User: The target is the LigA subunit domain-containing protein of extradiol ring-cleavage dioxygenase LigAB, from a Chloroflexota bacterium: MSYQALEMLVGEAIIDREFRTRLLNGQRPYILQQYDLTPEERRMLLSIQANSLEEFAGRIYQWLQTQAHPGGATPWLAA
The starting design is an 80-residue minibinder: SFDDLSKEEKEEAKELFERHKKWLKKALKDGVSDGDVKAVNDVVFFPIFERYPELRKEFMKANTREAIKLIKKIIKELEQ

Co-folded model of the target and the binder:
């Protein structure tokens, strides 16, 4: 429910090549200002190091899993 | 599958697909890569996939062409 900004961010990156490029480079902080992100979401997104939308979204997925399954995540690696 | 969802569960899926319908239709028209589909599955569909793991399994087994067909089918059924 509260993650609709993440959904829309990924959607825009899929249809807008220049937006995707800016999201994946040093212009990310400015791109994120356009979205109603919580401080936790903003910190998480700014921490991602990724060279592709696929990798970027995968890091968001890992974070979303920790929010949905707090205390159930494996400390080393979730297979 | 989607057809196994309750009325209330279908309404949740309908809202998610409806709020994304415009850009999804554009993406499907322009063409999507395997990476684009994975990004959609990972983030955009996350709320539904966490609630309905059988739906996630169906999408994760689909190649890009099959995933496109599934998305189109769901949108069409929700507009009925």
């Amino acid at each position: 429910m509260s993650y609709q900004a993440l959904e829309m961010l990924v959607g825009e990156a899929i249809i807008d090549r220049e937006f995707r490029t800016r999201l994946l480079n040093g212009q990310r902080p400015y791109i994120l200002q356009q979205y109603d992100l919580t401080p936790e979401e903003r910190r998480m997104l700014l921490s991602i190091q990724a060279n592709s939308l696929e990798e970027f979204a995968g890091r968001i997925y890992q974070w979303l899993q920790t929010q949905a399954h707090p205390g159930g995540a494996t400390p080393w690696l979730a297979a | 599958s989607f057809d196994d969802l309750s009325k209330e569960e279908k309404e949740e899926a309908k809202e998610l697909f409806e709020r994304h319908k415009k850009w999804l239709k554009k993406a499907l028209k322009d063409g999507v890569s395997d990476g684009d589909v994975k990004a959609v599955n990972d983030v955009v569909f996350f709320p539904i996939f966490e609630r309905y793991p059988e739906l996630r399994k169906e999408f994760m087994k689909a190649n890009t062409r099959e995933a496109i067909k599934l998305i189109k089918k769901i949108i069409k059924e929700l507009e009925q």
Where does it sit?

Expert: Binder helix 1 lies along target Glu7, Met8, Gly11, Ile14 and Ile15. Helix 2 covers a largely hydrophobic patch including target Leu6, Val10, Leu53, Ala57, Ile60, Tyr61 and Leu64. All structures and binding effects here are computed, not measured.

User: Call the best design so far the incumbent. Binder Lys38 rests against target Glu54, and binder Phe46 against Tyr61, Leu64, Gln65 and Ala68. How would p.Lys38Leu with p.Phe46Leu fare?

Expert: Likely far worse than the starting design. No reliable pose emerges. Removing a positive charge beside an acid and shrinking a well-packed aromatic could both contribute.

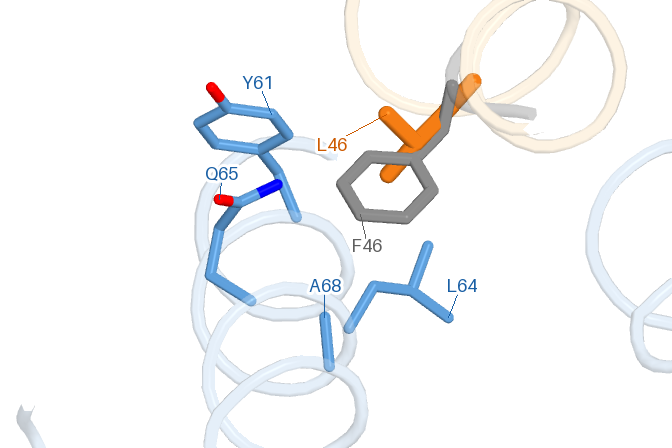
Binder p.Phe46Leu beside target Tyr61, Leu64, Gln65 and Ala68, with the old side chain gray, the new orange and target residues blue. Throughout, dashed lines are the polar contacts of just the one model drawn; some don't hold up in repeat predictions, and the text doesn't count them.

User: Binder Arg19 touches target Gln4 and Met8 and forms a salt bridge with Glu7. Binder Asp36 touches target Ile14 and pairs with Arg20. True or false: p.Arg19Tyr with p.Asp36His would favor binding.

Expert: False; predicted binding is weaker. Tyr19 keeps only target Met8, and His36 meets Leu53. The pose shifts, and binder His20 loses its hydrogen bond to Glu7. Giving up two salt bridges is a plausible cause.

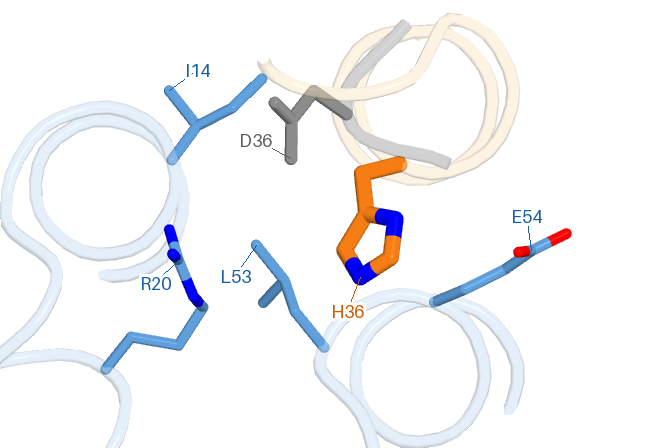
Binder p.Asp36His near target Ile14, Arg20, Leu53 and Glu54.

User: Take Arg19, by target Glu7, and Phe46, on the Tyr61 helix. True or false: p.Arg19Gln with p.Phe46Met binds less tightly than the incumbent.

Expert: True, much less tightly in the prediction. Gln19 only grazes target Gln4 and Met8, and Met46 retains just Tyr61. The neutral amide cannot form a salt bridge, and flexible methionine seems a poor replacement for a broad ring.

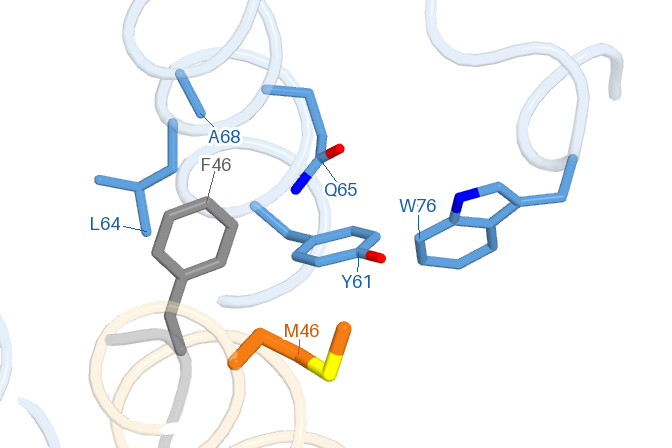
Binder p.Phe46Met near target Tyr61, Leu64, Gln65 and Ala68.

User: Binder Ala27 skims target Ile14 and Ile15, and Ala39 sits on Leu53. Is binding preserved with p.Ala27Leu and p.Ala39Ser?

Expert: No, it is predicted to fall sharply. Both new residues touch target Ile14, while binder Arg19 and His20 leave Met8. Added bulk may displace helix 1, or serine's hydroxyl may suit the hydrophobic surface poorly.

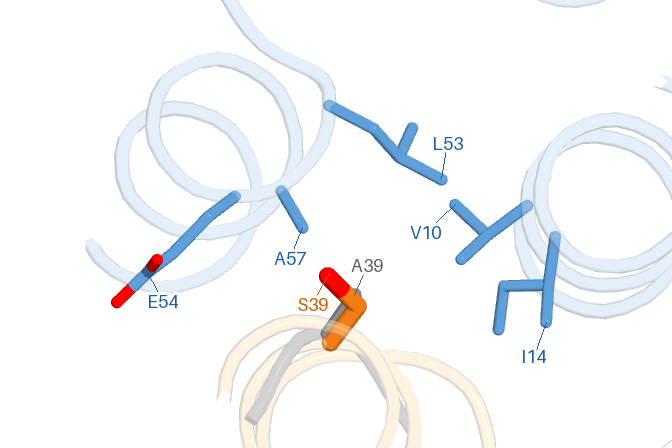
Binder p.Ala39Ser near target Ile14, Leu53 and Glu54.

User: Binder Phe46 spans target Tyr61 to Ala68, and Arg56, in helix 3, brushes Tyr61. How would p.Phe46Tyr with p.Arg56Ile fare?

Expert: Likely far worse. Tyr46 keeps target Tyr61, Leu64 and Gln65 but loses Ala68, and Ile56 makes no lasting contact. The hydroxyl may fit badly, though these small contact changes hardly explain so large a drop.

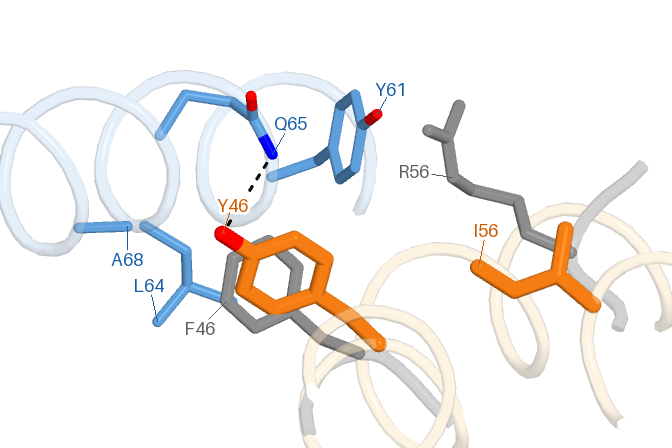
Binder p.Phe46Tyr and p.Arg56Ile near target Tyr61, Leu64, Gln65 and Ala68.

User: Binder Val40 grazes target Ile14, while Val43 nestles among Leu6, Val10, Ala57 and Ile60. True or false: p.Val40Leu with p.Val43His would favor binding.

Expert: False; it is expected to disfavor binding strongly, and the model finds no dependable pose. A polar ring in that hydrophobic pocket is the likelier problem, although Leu40 could also crowd the interface.

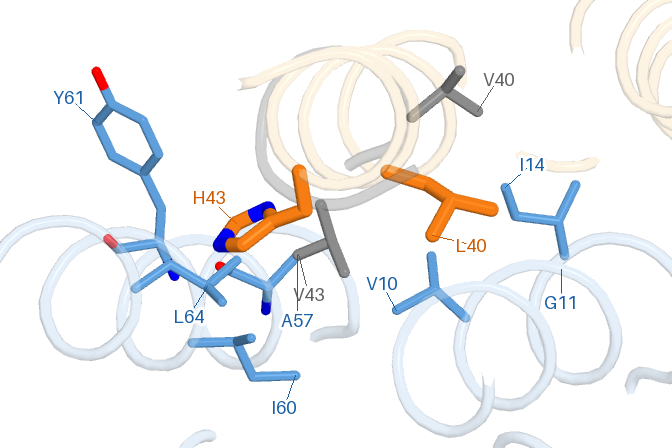
Binder p.Val40Leu and p.Val43His, laid onto the incumbent's pose, near target Val10, Ile14, Ala57 and Ile60.

User: Binder Gly35 hardly reaches target Glu54, and Glu50 hydrogen-bonds to His69. True or false: p.Gly35Ala with p.Glu50Leu binds less tightly.

Expert: False; it is predicted to bind more tightly and becomes the incumbent, carrying both substitutions forward. Ala35 packs against target Glu54, while Leu50 only skims Ala68. The pose shifts: binder Leu5 and Ala13 gain target Trp76, and Leu16 meets Glu7 as binder His20 leaves it. Alanine may steady helix 2, but neither substitution can be credited alone.

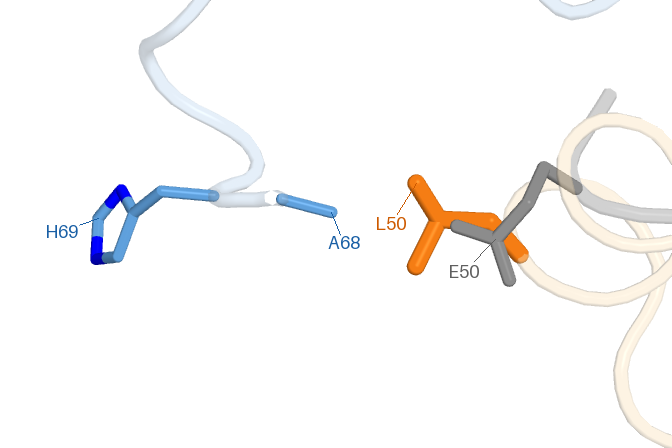
Binder p.Glu50Leu near target Ala68 and His69.

User: In this incumbent, binder Pro47 touches target Tyr3, Pro75 and Trp76, and Ile48 touches Trp76. Is binding preserved with p.Pro47Met and p.Ile48Leu?

Expert: No, the predicted loss is large. Met47 reaches target Tyr3, Leu6, Glu7 and Leu64, but Leu48 holds nothing steadily, and binder Leu5, Ala13 and Leu16 lose their contacts. The new shapes may disturb how the binder's helices sit together.

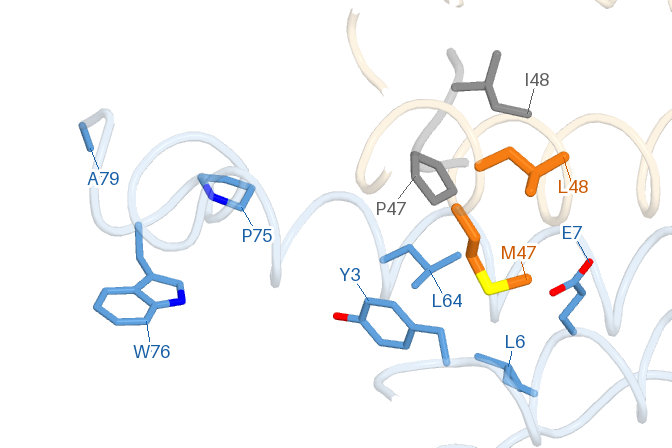
Binder p.Pro47Met and p.Ile48Leu near target Tyr3, Leu6, Glu7, Leu64 and Trp76.

User: Binder Arg19 still pairs with target Glu7 and touches Met8, and Val32, in a loop, rests on Ile14. How would p.Arg19Phe with p.Val32Tyr fare?

Expert: Likely far worse. Phe19 keeps target Met8 only, Tyr32 finds no stable partner, and binder Leu16 leaves Glu7. Losing both the charge pairing at Glu7 and the valine's packing probably hurts.

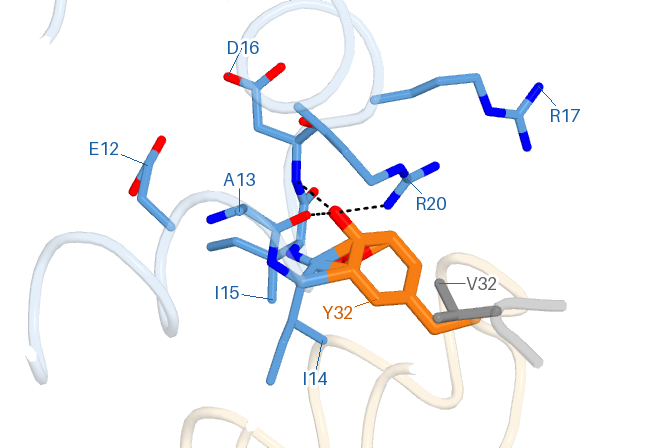
Binder p.Val32Tyr near target Ile14, Ile15 and Arg20.

User: Binder Ala13 touches target Trp76. Asp36 now touches Leu53 and hydrogen-bonds to the backbone of Glu54, close to its negative charge. True or false: p.Ala13Trp with p.Asp36Leu would favor binding.

Expert: False; modelled binding declines. Leu36 lies against target Leu53 and Glu54, Trp13 has no steady contact, and binder Val40 loses Leu53. Relieving charge repulsion may not repay the lost hydrogen bond and packing.

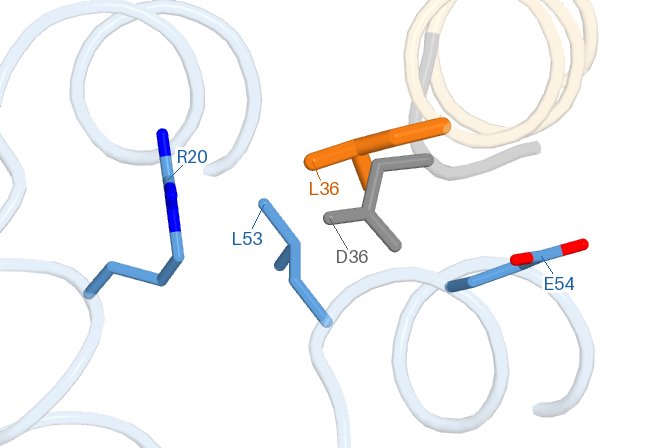
Binder p.Asp36Leu near target Arg20, Leu53 and Glu54.

User: Binder Glu9 touches target Leu77. Val43 contacts Val10, Ala57, Ile60 and Tyr61, with a backbone hydrogen bond to Tyr3. True or false: p.Glu9Leu with p.Val43Leu binds less tightly.

Expert: True, by a wide predicted margin. Leu9 loses contact, and the pose shifts, putting Leu43 against target Glu7, Val10 and Ile14, away from Ala57, Ile60 and Tyr61. The pocket apparently demands the right shape as well as hydrophobicity.

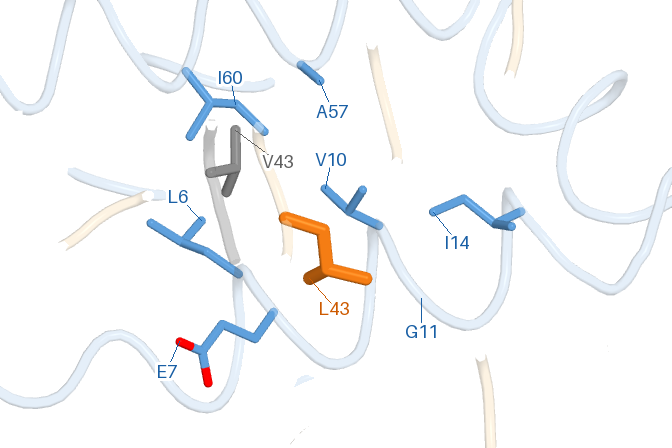
Binder p.Val43Leu near target Glu7, Val10, Ile14, Ala57 and Ile60.

User: Binder Lys26 lies on target Ile15, and Arg56 now hydrogen-bonds to Tyr61. Is binding preserved with p.Lys26Met and p.Arg56Phe?

Expert: No, it is expected to drop steeply, with no trustworthy pose. Phenylalanine cannot supply that hydrogen bond, and both substitutions remove positive charge facing a target with several acids nearby. Either effect could matter.

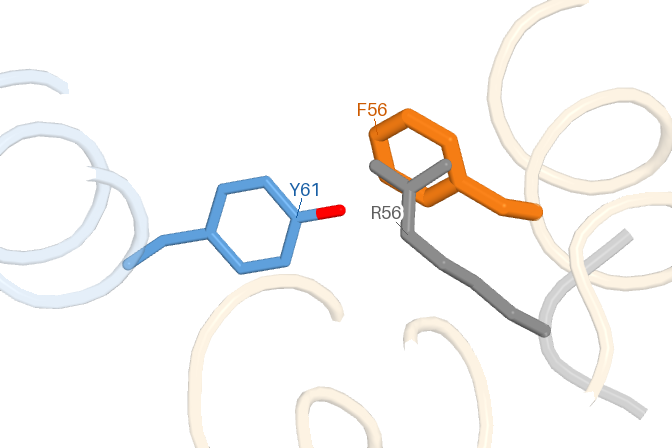
Binder p.Arg56Phe near target Tyr61.

User: Back to binder Pro47, on target Tyr3, Pro75 and Trp76, and Ile48, on Trp76. How would p.Pro47Tyr with p.Ile48Ala fare?

Expert: Likely far worse, and the complex cannot be placed with confidence. Tyrosine may be too bulky here, while alanine may remove packing that isoleucine supplies.

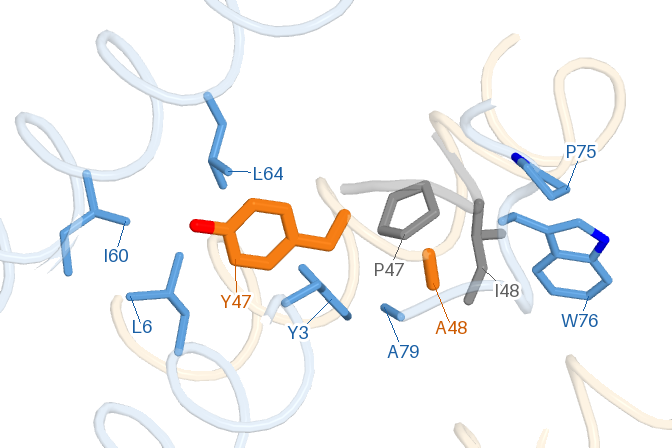
Binder p.Pro47Tyr and p.Ile48Ala, laid onto the incumbent's pose, near target Tyr3, Pro75 and Trp76.

User: Binder Trp23 covers target Glu7, Met8, Gly11 and Ile15, while Pro47 has those same contacts with Tyr3, Pro75 and Trp76. True or false: p.Trp23Arg with p.Pro47Asp would favor binding.

Expert: True, according to the prediction, and this design becomes the incumbent. Arg23 forms a salt bridge with target Glu7 while lying along Gly11, Ile14 and Ile15. Asp47 only brushes Met1 and Ser2, and binder Leu5 and Ala13 release Trp76. Arginine's blend of packing and charge is a plausible reason, but replacing a proline within helix 2 may also help.

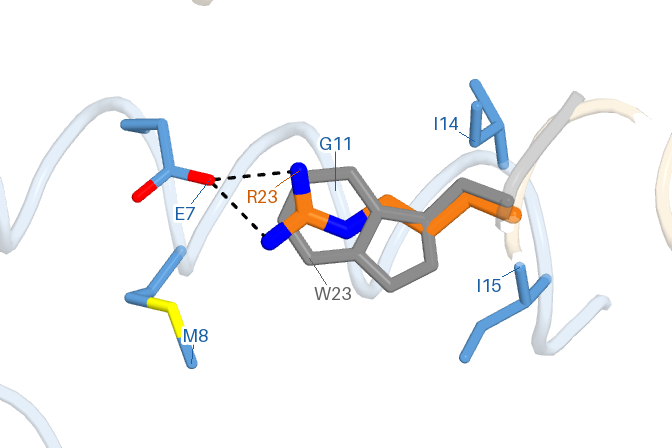
Binder p.Trp23Arg near target Glu7, Gly11, Ile14 and Ile15.

User: Binder Arg19 retains target Glu7 and Met8, and Val43 now contacts Leu6, Val10, Ala57, Ile60 and Tyr61. True or false: p.Arg19Asn with p.Val43Ile binds less tightly.

Expert: False; predicted binding is roughly equal, and the incumbent stays. Asn19 makes no steady contact, while Ile43 keeps valine's partners and adds target Leu64. Binder Arg23 may now satisfy Glu7, making Arg19 less necessary, or the two substitutions may offset each other.

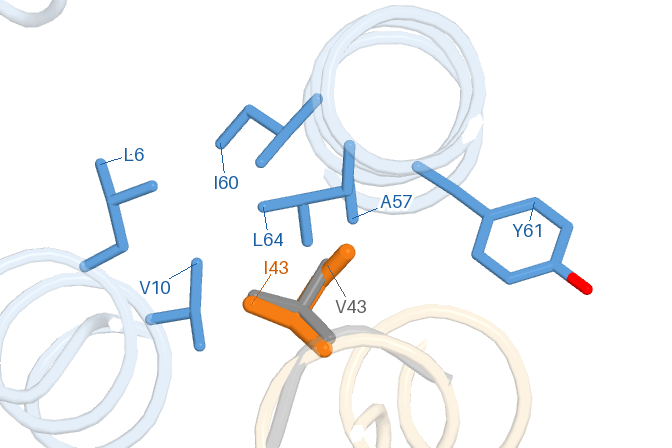
Binder p.Val43Ile among target Leu6, Val10, Ala57, Ile60, Tyr61 and Leu64.

User: Binder Leu24 grazes target Ile14, and Phe46 rests on Tyr61, Leu64, Gln65 and Ala68. Is binding preserved with p.Leu24Ala and p.Phe46Leu?

Expert: No, it is greatly reduced in the model. Ala24 still grazes target Ile14, but Leu46 keeps only Tyr61 and Leu64. The pose shifts and helix 1 sheds contacts. Leucine probably covers too little surface, and Ala24 may loosen the binder's own core.

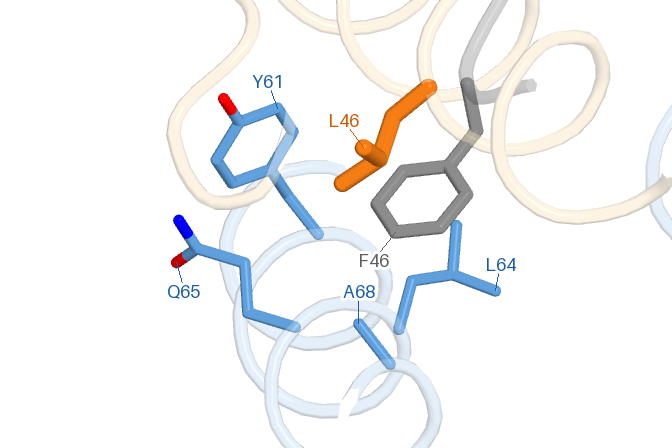
Binder p.Phe46Leu near target Tyr61, Leu64, Gln65 and Ala68.

User: Binder Ala35 and Ala39 both sit against target Glu54. How would p.Ala35Leu with p.Ala39Ser fare?

Expert: Likely far worse, with no credible pose. Both designs containing Ser39 fare badly, which casts suspicion on its polarity or weaker helix preference, though Leu35 is not cleared.

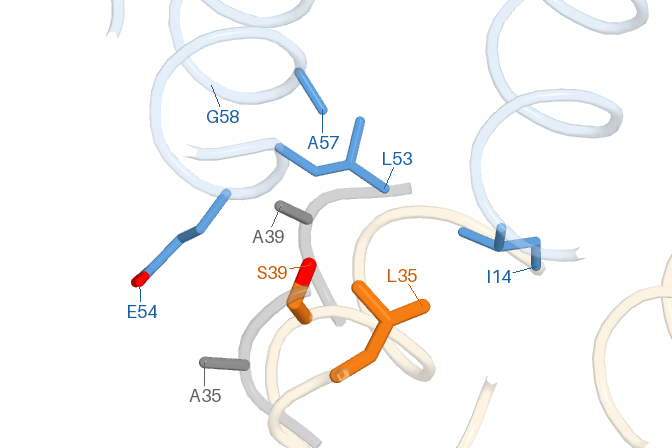
Binder p.Ala35Leu and p.Ala39Ser, laid onto the incumbent's pose, near target Leu53, Glu54 and Ala57.

User: Consider binder Ala35, on target Glu54, and Val43, in the pocket around Val10 and Ile60. True or false: p.Ala35Lys with p.Val43Ile would favor binding.

Expert: False; predicted binding is essentially unchanged, so the incumbent stays. Lys35 touches target Glu54 without forming a salt bridge, Ile43 again adds Leu64, and binder Arg56 loses its hydrogen bond to Tyr61. Position 35 evidently has room for a longer chain, and isoleucine, branched like valine, seems to fit the pocket.

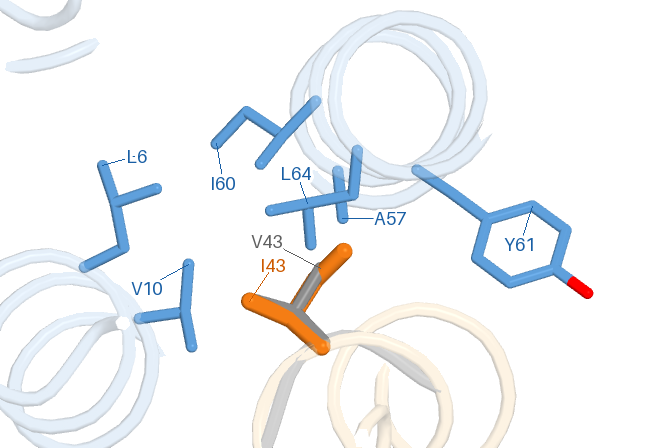
Binder p.Val43Ile near target Leu6, Val10, Ala57, Ile60, Tyr61 and Leu64.

User: Which design is best overall?

Expert: The one carrying p.Trp23Arg, p.Gly35Ala, p.Pro47Asp and p.Glu50Leu. It has a confidently modelled interface and is predicted to bind far better than the start: SFDDLSKEEKEEAKELFERHKKRLKKALKDGVSDADVKAVNDVVFFDIFLRYPELRKEFMKANTREAIKLIKKIIKELEQ

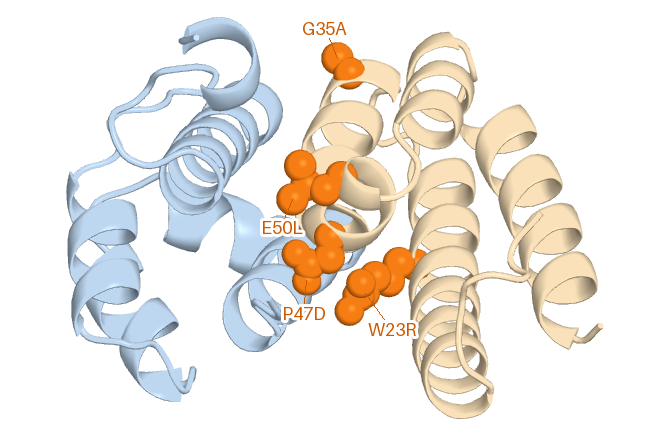
The whole final complex, with the target pale blue, the binder pale orange and side chains that differ from the start as orange spheres.

User: What does this target want from a binder?

Expert: Substitutions come in pairs, so single-position preferences are inferences. On binder helix 2, the predictions favor valine or isoleucine at 43, in the pocket of target Leu6, Val10, Ala57 and Ile60, and phenylalanine at 46, across Tyr61, Leu64, Gln65 and Ala68. Ala35, Asp36, Ala39 and Val40 cover the surface around target Leu53 and Glu54, with lysine tolerated at 35.

On helix 1, they favor positive charge at target Glu7, from binder Arg23 and Arg19, with the long chains of Arg23 and Lys26 lying on target Ile15. Binder Arg56 adds a hydrogen bond to Tyr61. The best design does without Pro47 and Glu50, and contacts with target Trp76 appear partly dispensable.

The predictions discourage leucine or histidine at binder position 43, leucine, methionine or tyrosine at 46, serine at 39, hydrophobic replacements for Arg56, bulky residues at 47 combined with changes to Ile48, and leaving target Glu7 without a positive partner.